Changes to a minibinder against an archaeal arginine decarboxylase proenzyme

The starting design was an 83-residue minibinder that laid its fourth strand alongside a strand of the target, an archaeal arginine decarboxylase proenzyme. Its first helix and the following loop met a loop near the target's N terminus. All structures and outcomes here were computed, so they are plausible guesses rather than measurements.

Target sequence: MLQQQESPIPRLGVGEEGVVGRHVFGEVWGVNDKLLQDDEYLKNLVIKAAEVANMHLVDVKVWRFGGGDKGGVSVIALVLESHIAIHTWPAYNYATIDVYTCGEHSRPWDAYDYIIKQLNPKTFTKTIVDRSSK

Starting design: GVRYVDIFQERDPDGNAEATATLFDEDRNELGTKDIDGDTADEVVRELLDRYLPNYYIKEMLEIVFKDDNGTVTEFHFEVVRQ

This is the structural model for those sequences.
Amino acid sequence: MLQQQESPIPRLGVGEEGVVGRHVFGEVWGVNDKLLQDDEYLKNLVIKAAEVANMHLVDVKVWRFGGGDKGGVSVIALVLESHIAIHTWPAYNYATIDVYTCGEHSRPWDAYDYIIKQLNPKTFTKTIVDRSSK
Amino acid sequence: GVRYVDIFQERDPDGNAEATATLFDEDRNELGTKDIDGDTADEVVRELLDRYLPNYYIKEMLEIVFKDDNGTVTEFHFEVVRQ
């Protein structure tokens, strides 16, 4: 059930030349806390998101932080095009997601949407910002 | 000109959606409202841009989605730029 989406991208700013930068990020609420505690699952989720977005994985770091109700998991993937990150707080059923790319070929929107579909939150945000140098 | 657009969409459990856009100038004075056709976020965004803002593109978009047993409410908040 890998995500298959036509380009849903709203028209983002375009320049004549320069450095492309596209940032898709947001928050999720009401996520199953068992998923948010599962560092191997979250690592694989980020890896798959990179594949969906046509981004090329270089390295992935996963670590568990904090303790008690402030604890969670962080996953940070370095890709050739920039990065993908997820930070979770299972006690709050909450996570943050960042997908950033400098590659014109990559589809950061697809990575973000894939992560949302898999986490299945009750409420989420999605922010898209053009960060090109123009 | 238009600088900001807020869209409020309600979708019932049967999948039927209604959406309304409110357009603002750069000082956030309201310029008007438009009915937006479309079932998916992609359709809503394309309708806004193609029908009402044909020489604009998006600098920033925020989408907020709330789901419960009664359906889905989606908000979009745009900053747009005229080409």

Binder residues Lys59, Met61, Glu63, Val65 and Lys67 made backbone hydrogen bonds with target residues Asp130, Ile128, Lys126, Phe124 and Lys122, respectively. The binder's helix rested on target Pro8, Pro10 and Arg11, and binder Ile58 paired through its backbone with target Arg11 and Gly13. Every change below was made in the binder.

The complex between the target and the p.Arg46Asn + p.Ile58Gln + p.Met61Tyr + p.Leu62His mutant was predicted to be less tight than the starting complex. Binder Met61 had rested against target Ile128, and binder Leu62 against target Thr125. The mutant could not be placed reliably. Making the pairing strand more polar may have cost hydrophobic packing, but no single change could be blamed.

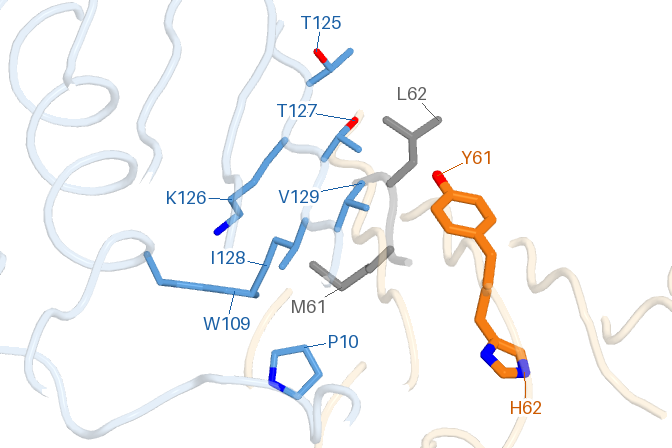
The p.Met61Tyr + p.Leu62His changes, overlaid on the earlier pose near target Thr125, Thr127 and Ile128, with old side chains gray, new ones orange and target residues blue. Only one of the repeated predictions is pictured each time, with dashes for its possible hydrogen bonds; the description keeps to bonds found in a majority of the models.

The binder bearing p.Leu49Glu + p.Leu53Met + p.Tyr57His + p.Phe66Ile was expected to stick about as well as the starting design, which was retained. Binder positions 49, 53 and 57 let go of target Arg11, as did Asp50, Tyr56 and Ile58, while Ile66 only grazed target Lys122 and Thr123. Losing so much at no clear cost suggested that the grip on Arg11 was dispensable here.

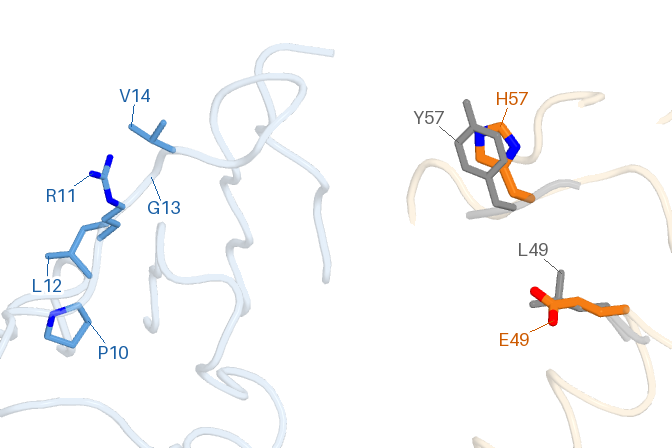
The p.Leu49Glu + p.Tyr57His changes beside the target loop from Pro10 to Val14.

In silico, p.Met61Ala + p.Lys67Gly lowered the predicted affinity. The original residues had paired with the backbone of target Ile128 and Lys122, and no dependable binding mode emerged for the mutant. Alanine offers little of methionine's packing surface and glycine tends to loosen strands, so either could have weakened the pairing.

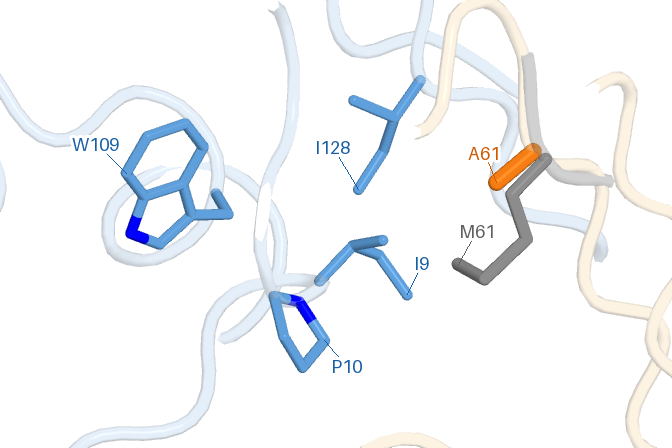
The p.Met61Ala change with target Ile9, Pro10, Trp109 and Ile128.

Here is what p.Leu62His did to this binder: it left the predicted affinity about the same, and was not kept. Leucine had leaned on target Thr125, whereas histidine lay against target Thr127 and hydrogen-bonded to it. Binder Val45 also reached target Ile9, and binder Tyr57 reached target Val14. Threonine has both a methyl and a hydroxyl, which may explain why this surface accepted either side chain.

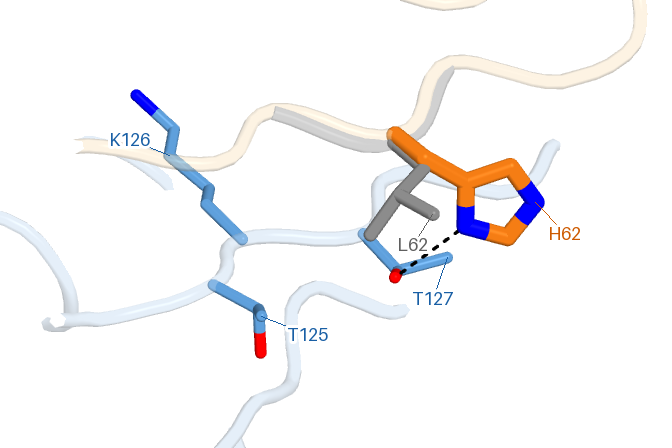
The p.Leu62His change opposite target Thr125, Lys126 and Thr127.

The complex with the p.Leu49Val + p.Ile58Asn + p.Leu62Val + p.Glu63Lys mutant was modelled as far less tight than the starting complex. Its geometry was too uncertain to read. Binder Glu63 had formed a salt bridge with target Lys126, so lysine may have turned attraction into repulsion. Asparagine at binder position 58 also removed a hydrophobic side chain beside the target loop.

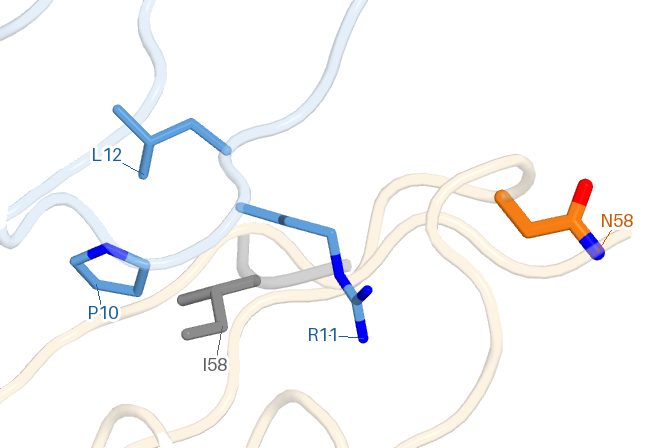
The p.Ile58Asn change, overlaid on the earlier pose near target Pro10, Arg11 and Leu12.

The binder bearing p.Ile58Gln + p.Met61Asn was predicted to stick far worse than the starting design. Binder Ile58 had bonded to the backbone of target Arg11 and Gly13, and binder Met61 had covered target Ile128. The mutant found no convincing placement. Both new residues could still make backbone bonds in principle, so lost hydrophobic bulk or a less stable strand seemed the likelier cause.

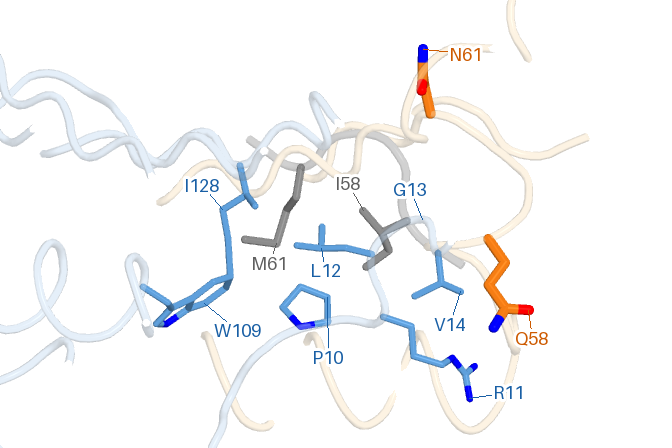
The p.Ile58Gln + p.Met61Asn changes, overlaid on the earlier pose near target Arg11, Gly13 and Ile128.

In silico, p.Pro54Tyr + p.Lys59His + p.Met61Leu + p.Phe66Asp sharply lowered the expected affinity. Binder Phe66 had lain against target Thr123, and aspartate put a charged, poor strand former in its place. The changes at 59 and 61 also fell on the pairing strand, and without a trustworthy structure the cause stayed open.

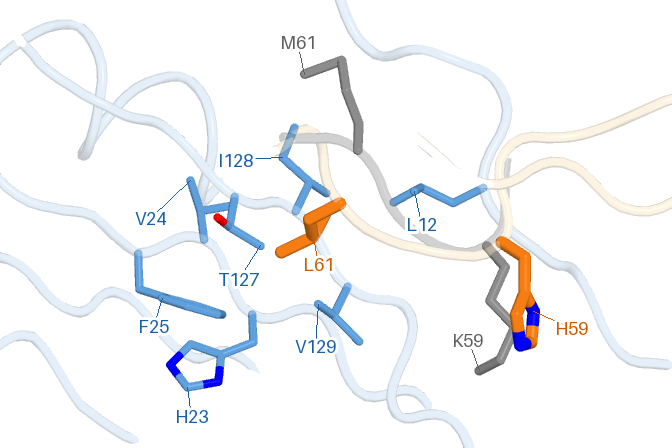
The p.Lys59His + p.Met61Leu changes, overlaid on the earlier pose near target Phe25, Ile128 and Val129.

The computed effect of p.Leu62Thr + p.Ile64Thr was this: affinity stayed about level, and the starting design remained the best design so far. Binder Thr62 traded packing against target Thr125 for a hydrogen bond to target Thr127, while binder Thr64 still touched Thr125. Binder Tyr57 gained contact with target Val14. Threonine suits strands and probably matched this partly polar face well enough.

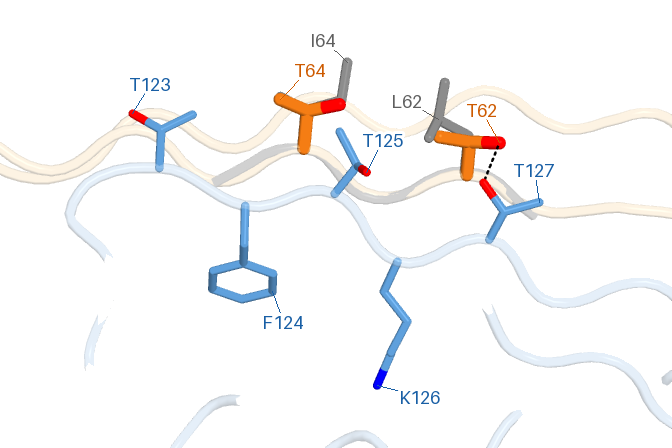
The p.Leu62Thr + p.Ile64Thr changes along the target strand from Thr123 to Thr127.

The complex with the p.Arg46Val + p.Lys59Trp mutant was predicted to be much looser than the starting complex. Binder Arg46 had only brushed target Pro8, while binder Lys59 had paired with the backbone of target Asp130. The new contacts could not be established. A bulky indole may have fitted poorly there, or losing positive charge may have mattered.

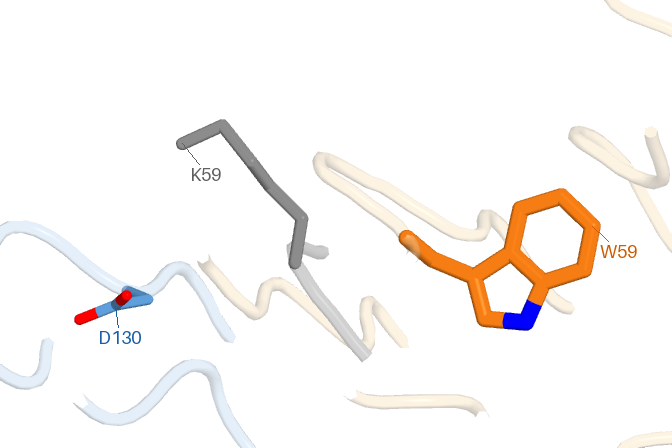
The p.Lys59Trp change, overlaid on the earlier pose beside target Asp130.

The binder bearing p.Lys34Tyr + p.Arg46Leu + p.Glu60Ile + p.Leu62Thr was expected to stick about as well as the starting design, and was not carried forward. In the binder, Leu46 settled against target Pro10, Ile60 touched target Val129 as glutamate had, and Thr62 again hydrogen-bonded to target Thr127. Binder position 34 stayed out of the interface. The added hydrophobic contact brought no evident net gain.

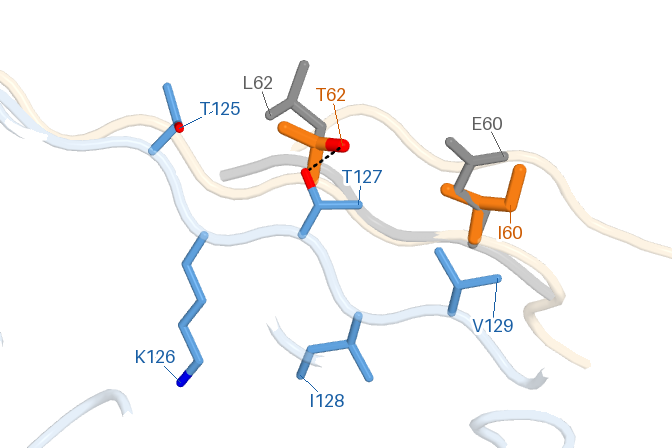
The p.Glu60Ile + p.Leu62Thr changes opposite target Thr125, Thr127 and Val129.

In silico, p.Tyr57Leu raised the predicted affinity, and this mutant became the best design so far. Tyrosine had rested on target Arg11, whereas leucine had no lasting target contact, and binder Tyr56 lost its backbone hydrogen bond to Arg11. The gain belonged to this single change, but the contacts did not explain it.

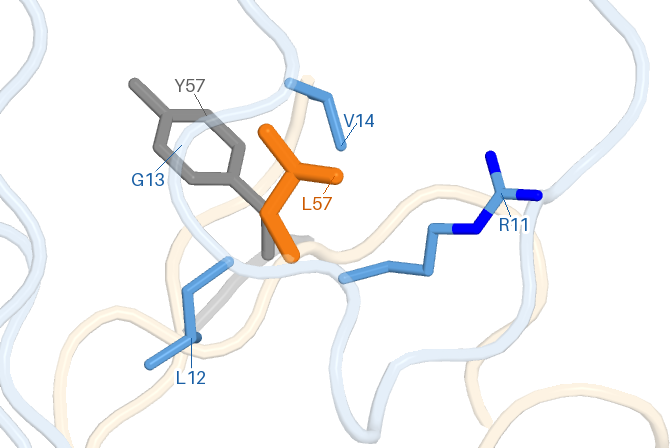
The p.Tyr57Leu change beside the target loop from Arg11 to Val14.

Here is what p.Val45Leu + p.Leu53Met + p.Ile58Tyr + p.Lys59Ser did to the Leu57 design: it lowered the predicted affinity. In that design, binder Val45 and Leu53 had no persistent contacts, Ile58 lay against target Leu12, and Lys59 skimmed target Ile128 to Asp130. The mutant's placement was uncertain, but disruption at the start of the pairing strand was a plausible cause.

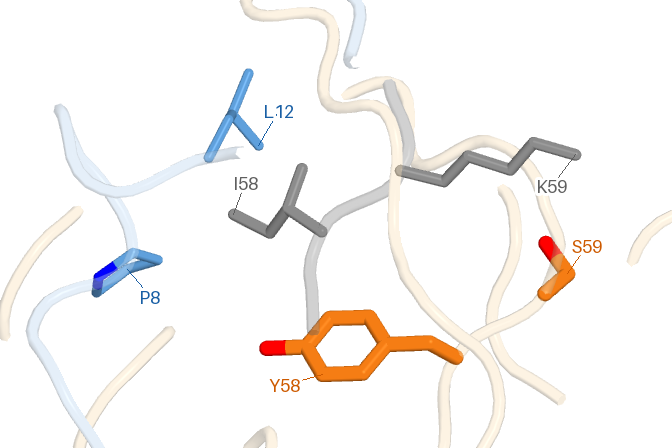
The p.Ile58Tyr + p.Lys59Ser changes, overlaid on the earlier pose near target Pro8 and Leu12.

The complex with the p.Tyr56Asp + p.Met61Phe mutant was computed to be far less tight than that of the best design so far. Binder Tyr56 had made no stable contact, while binder Met61 had nestled against target Ile9 and Ile128. No reliable structure emerged to explain the loss or to divide it between the changes.

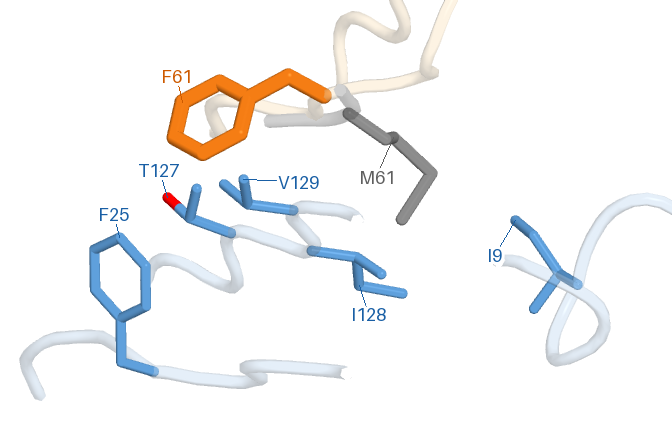
The p.Met61Phe change, overlaid on the earlier pose near target Ile9, Phe25 and Ile128.

The binder bearing p.Asp42Leu + p.Asn55Phe + p.Leu62Gln + p.Glu63His was predicted to stick worse than the best design so far. Binder Asp42 and Asn55 had held no regular contacts, whereas Leu62 had touched target Thr125 and Glu63 had paired with target Lys126. The mutant's position was unresolved, though removing an acid from beside that lysine may have contributed.

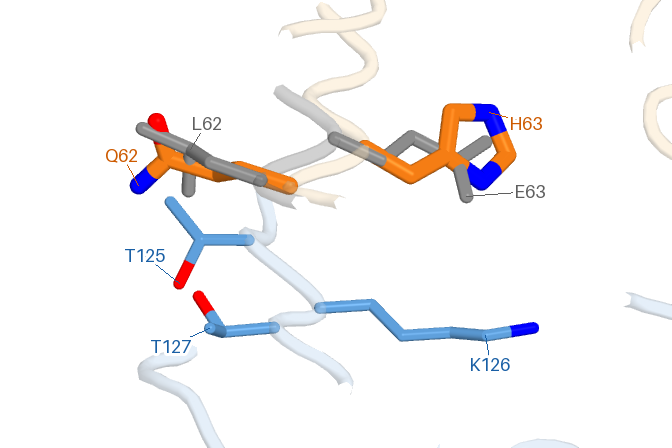
The p.Leu62Gln + p.Glu63His changes with target Thr125, Lys126 and Thr127.

In silico, p.Val45Ile + p.Tyr56Gln + p.Lys59Glu + p.Glu60Gly reduced the expected affinity. The binder sat differently, none of the new residues held on to the target, and the contact between binder position 60 and target Val129 was gone. Glycine may have frayed the strand, and binder Glu59 may have been repelled by target Asp130.

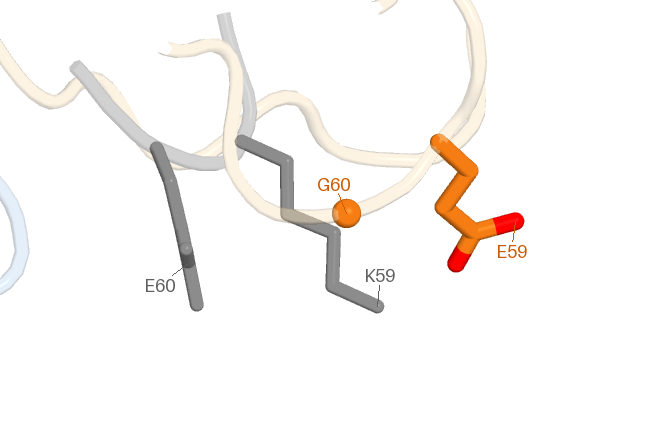
The p.Lys59Glu + p.Glu60Gly changes, with the old binder overlaid on the new pose and no target residue near enough to draw.

The modelled effect of p.Glu60Val + p.Met61Phe + p.Leu62His + p.Phe76Met was this: affinity rose, and all four changes joined Leu57 in the best design so far. Binder Phe61 kept methionine's contacts with target Ile9 and Ile128. Binder His62 stayed against target Thr125 and added a hydrogen bond to Thr127, and binder Glu63 gained packing against target Lys126. Binder Val60 gave up target Val129 for a glancing touch on Ile128, and position 76 remained outside the interface. Since His62 alone had been neutral and Phe61 had featured in a large loss, the benefit seemed to depend on context.

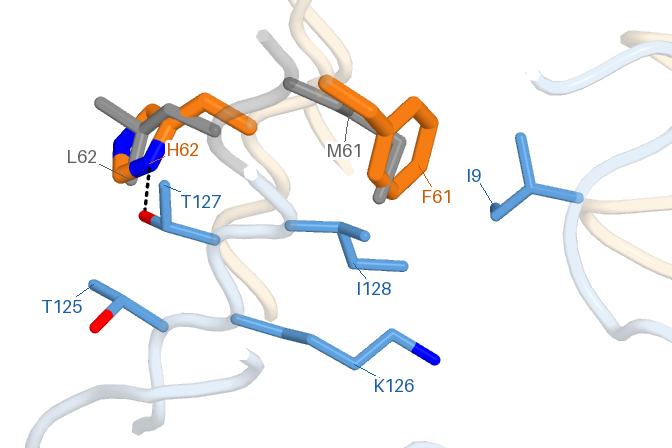
The p.Met61Phe + p.Leu62His changes with target Ile9, Thr125, Thr127 and Ile128.

The complex with the p.Val45Tyr mutant was predicted to be less tight than that of the best design so far. Valine had touched target Pro10, and tyrosine kept that contact, reached target Ile9 and hydrogen-bonded to the backbone of target Pro8. Binder Lys59 and Val60 gained contacts with target Asp130 and Val129, while binder Glu63 lost its packing against target Lys126. The larger ring may have shifted the binder, but the contacts gave no clear explanation.

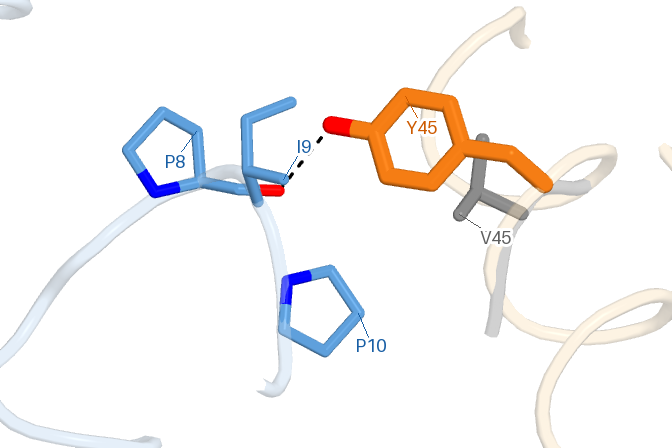
The p.Val45Tyr change beside target Pro8, Ile9 and Pro10.

The binder bearing p.Gln9Phe + p.Tyr56Asp was predicted to stick far better than the best design so far, and both changes were kept. Binder Asp56 made a backbone hydrogen bond to target Arg11, which tyrosine had only grazed, while binder position 9 had no firm contact before or after. Binder Leu49 left Arg11 and, along with Ile58, closed on target Ile9. Binder Val45 lost target Pro10, and binder Asp42 came near the like charge of target Asp113. Better burial of target Ile9 may have outweighed these costs. Asp56 and Phe61 had earlier fared very badly together, so the accompanying changes presumably mattered.

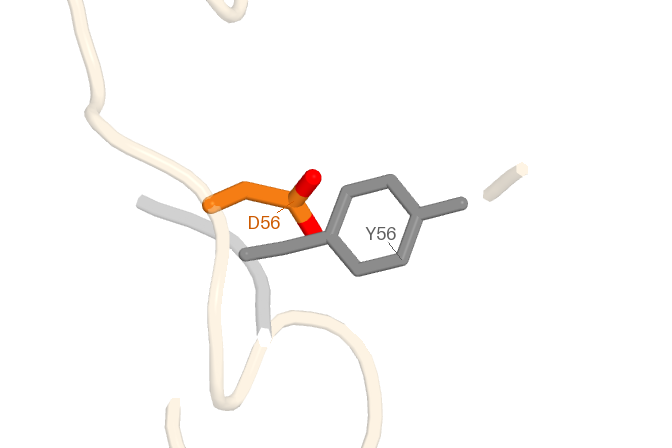
The p.Tyr56Asp change, with no target residue near enough to draw.

That mutant was the best design overall, with a confidently modelled interface and far better predicted binding than the start. It carried p.Gln9Phe + p.Tyr56Asp + p.Tyr57Leu + p.Glu60Val + p.Met61Phe + p.Leu62His + p.Phe76Met.

Final design: GVRYVDIFFERDPDGNAEATATLFDEDRNELGTKDIDGDTADEVVRELLDRYLPNDLIKVFHEIVFKDDNGTVTEMHFEVVRQ

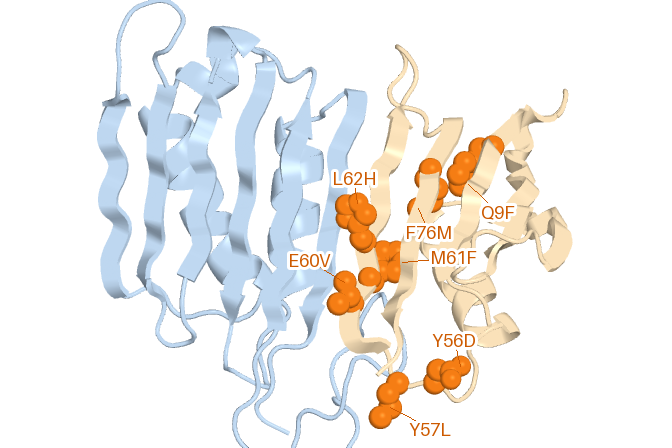
The whole final complex, with the target pale blue, the binder pale orange and side chains that differ from the start as orange spheres.

The predictions favored an intact binder strand from 59 to 67, paired with the target from Asp130 to Lys122, together with hydrophobic cover for the target's isoleucines. Binder Leu49, Ile58 and Phe61 covered target Ile9, and Phe61 also covered Ile128, as methionine had. The favored design kept binder Lys59 beside target Asp130, Glu63 opposite Lys126, Val65 on Phe124 and Phe66 on Thr123. Positions facing the target's threonines allowed some polarity, with leucine, histidine or threonine tolerated at 62 and isoleucine or threonine at 64. Single changes favored leucine over tyrosine at 57 and valine over tyrosine at 45, and individual contacts with target Arg11 appeared expendable.

On the weaker evidence of combined changes, the predictions argued against replacing binder Ile58, Lys59 or Glu63, placing a small or polar residue at 61, or putting glycine into the pairing strand.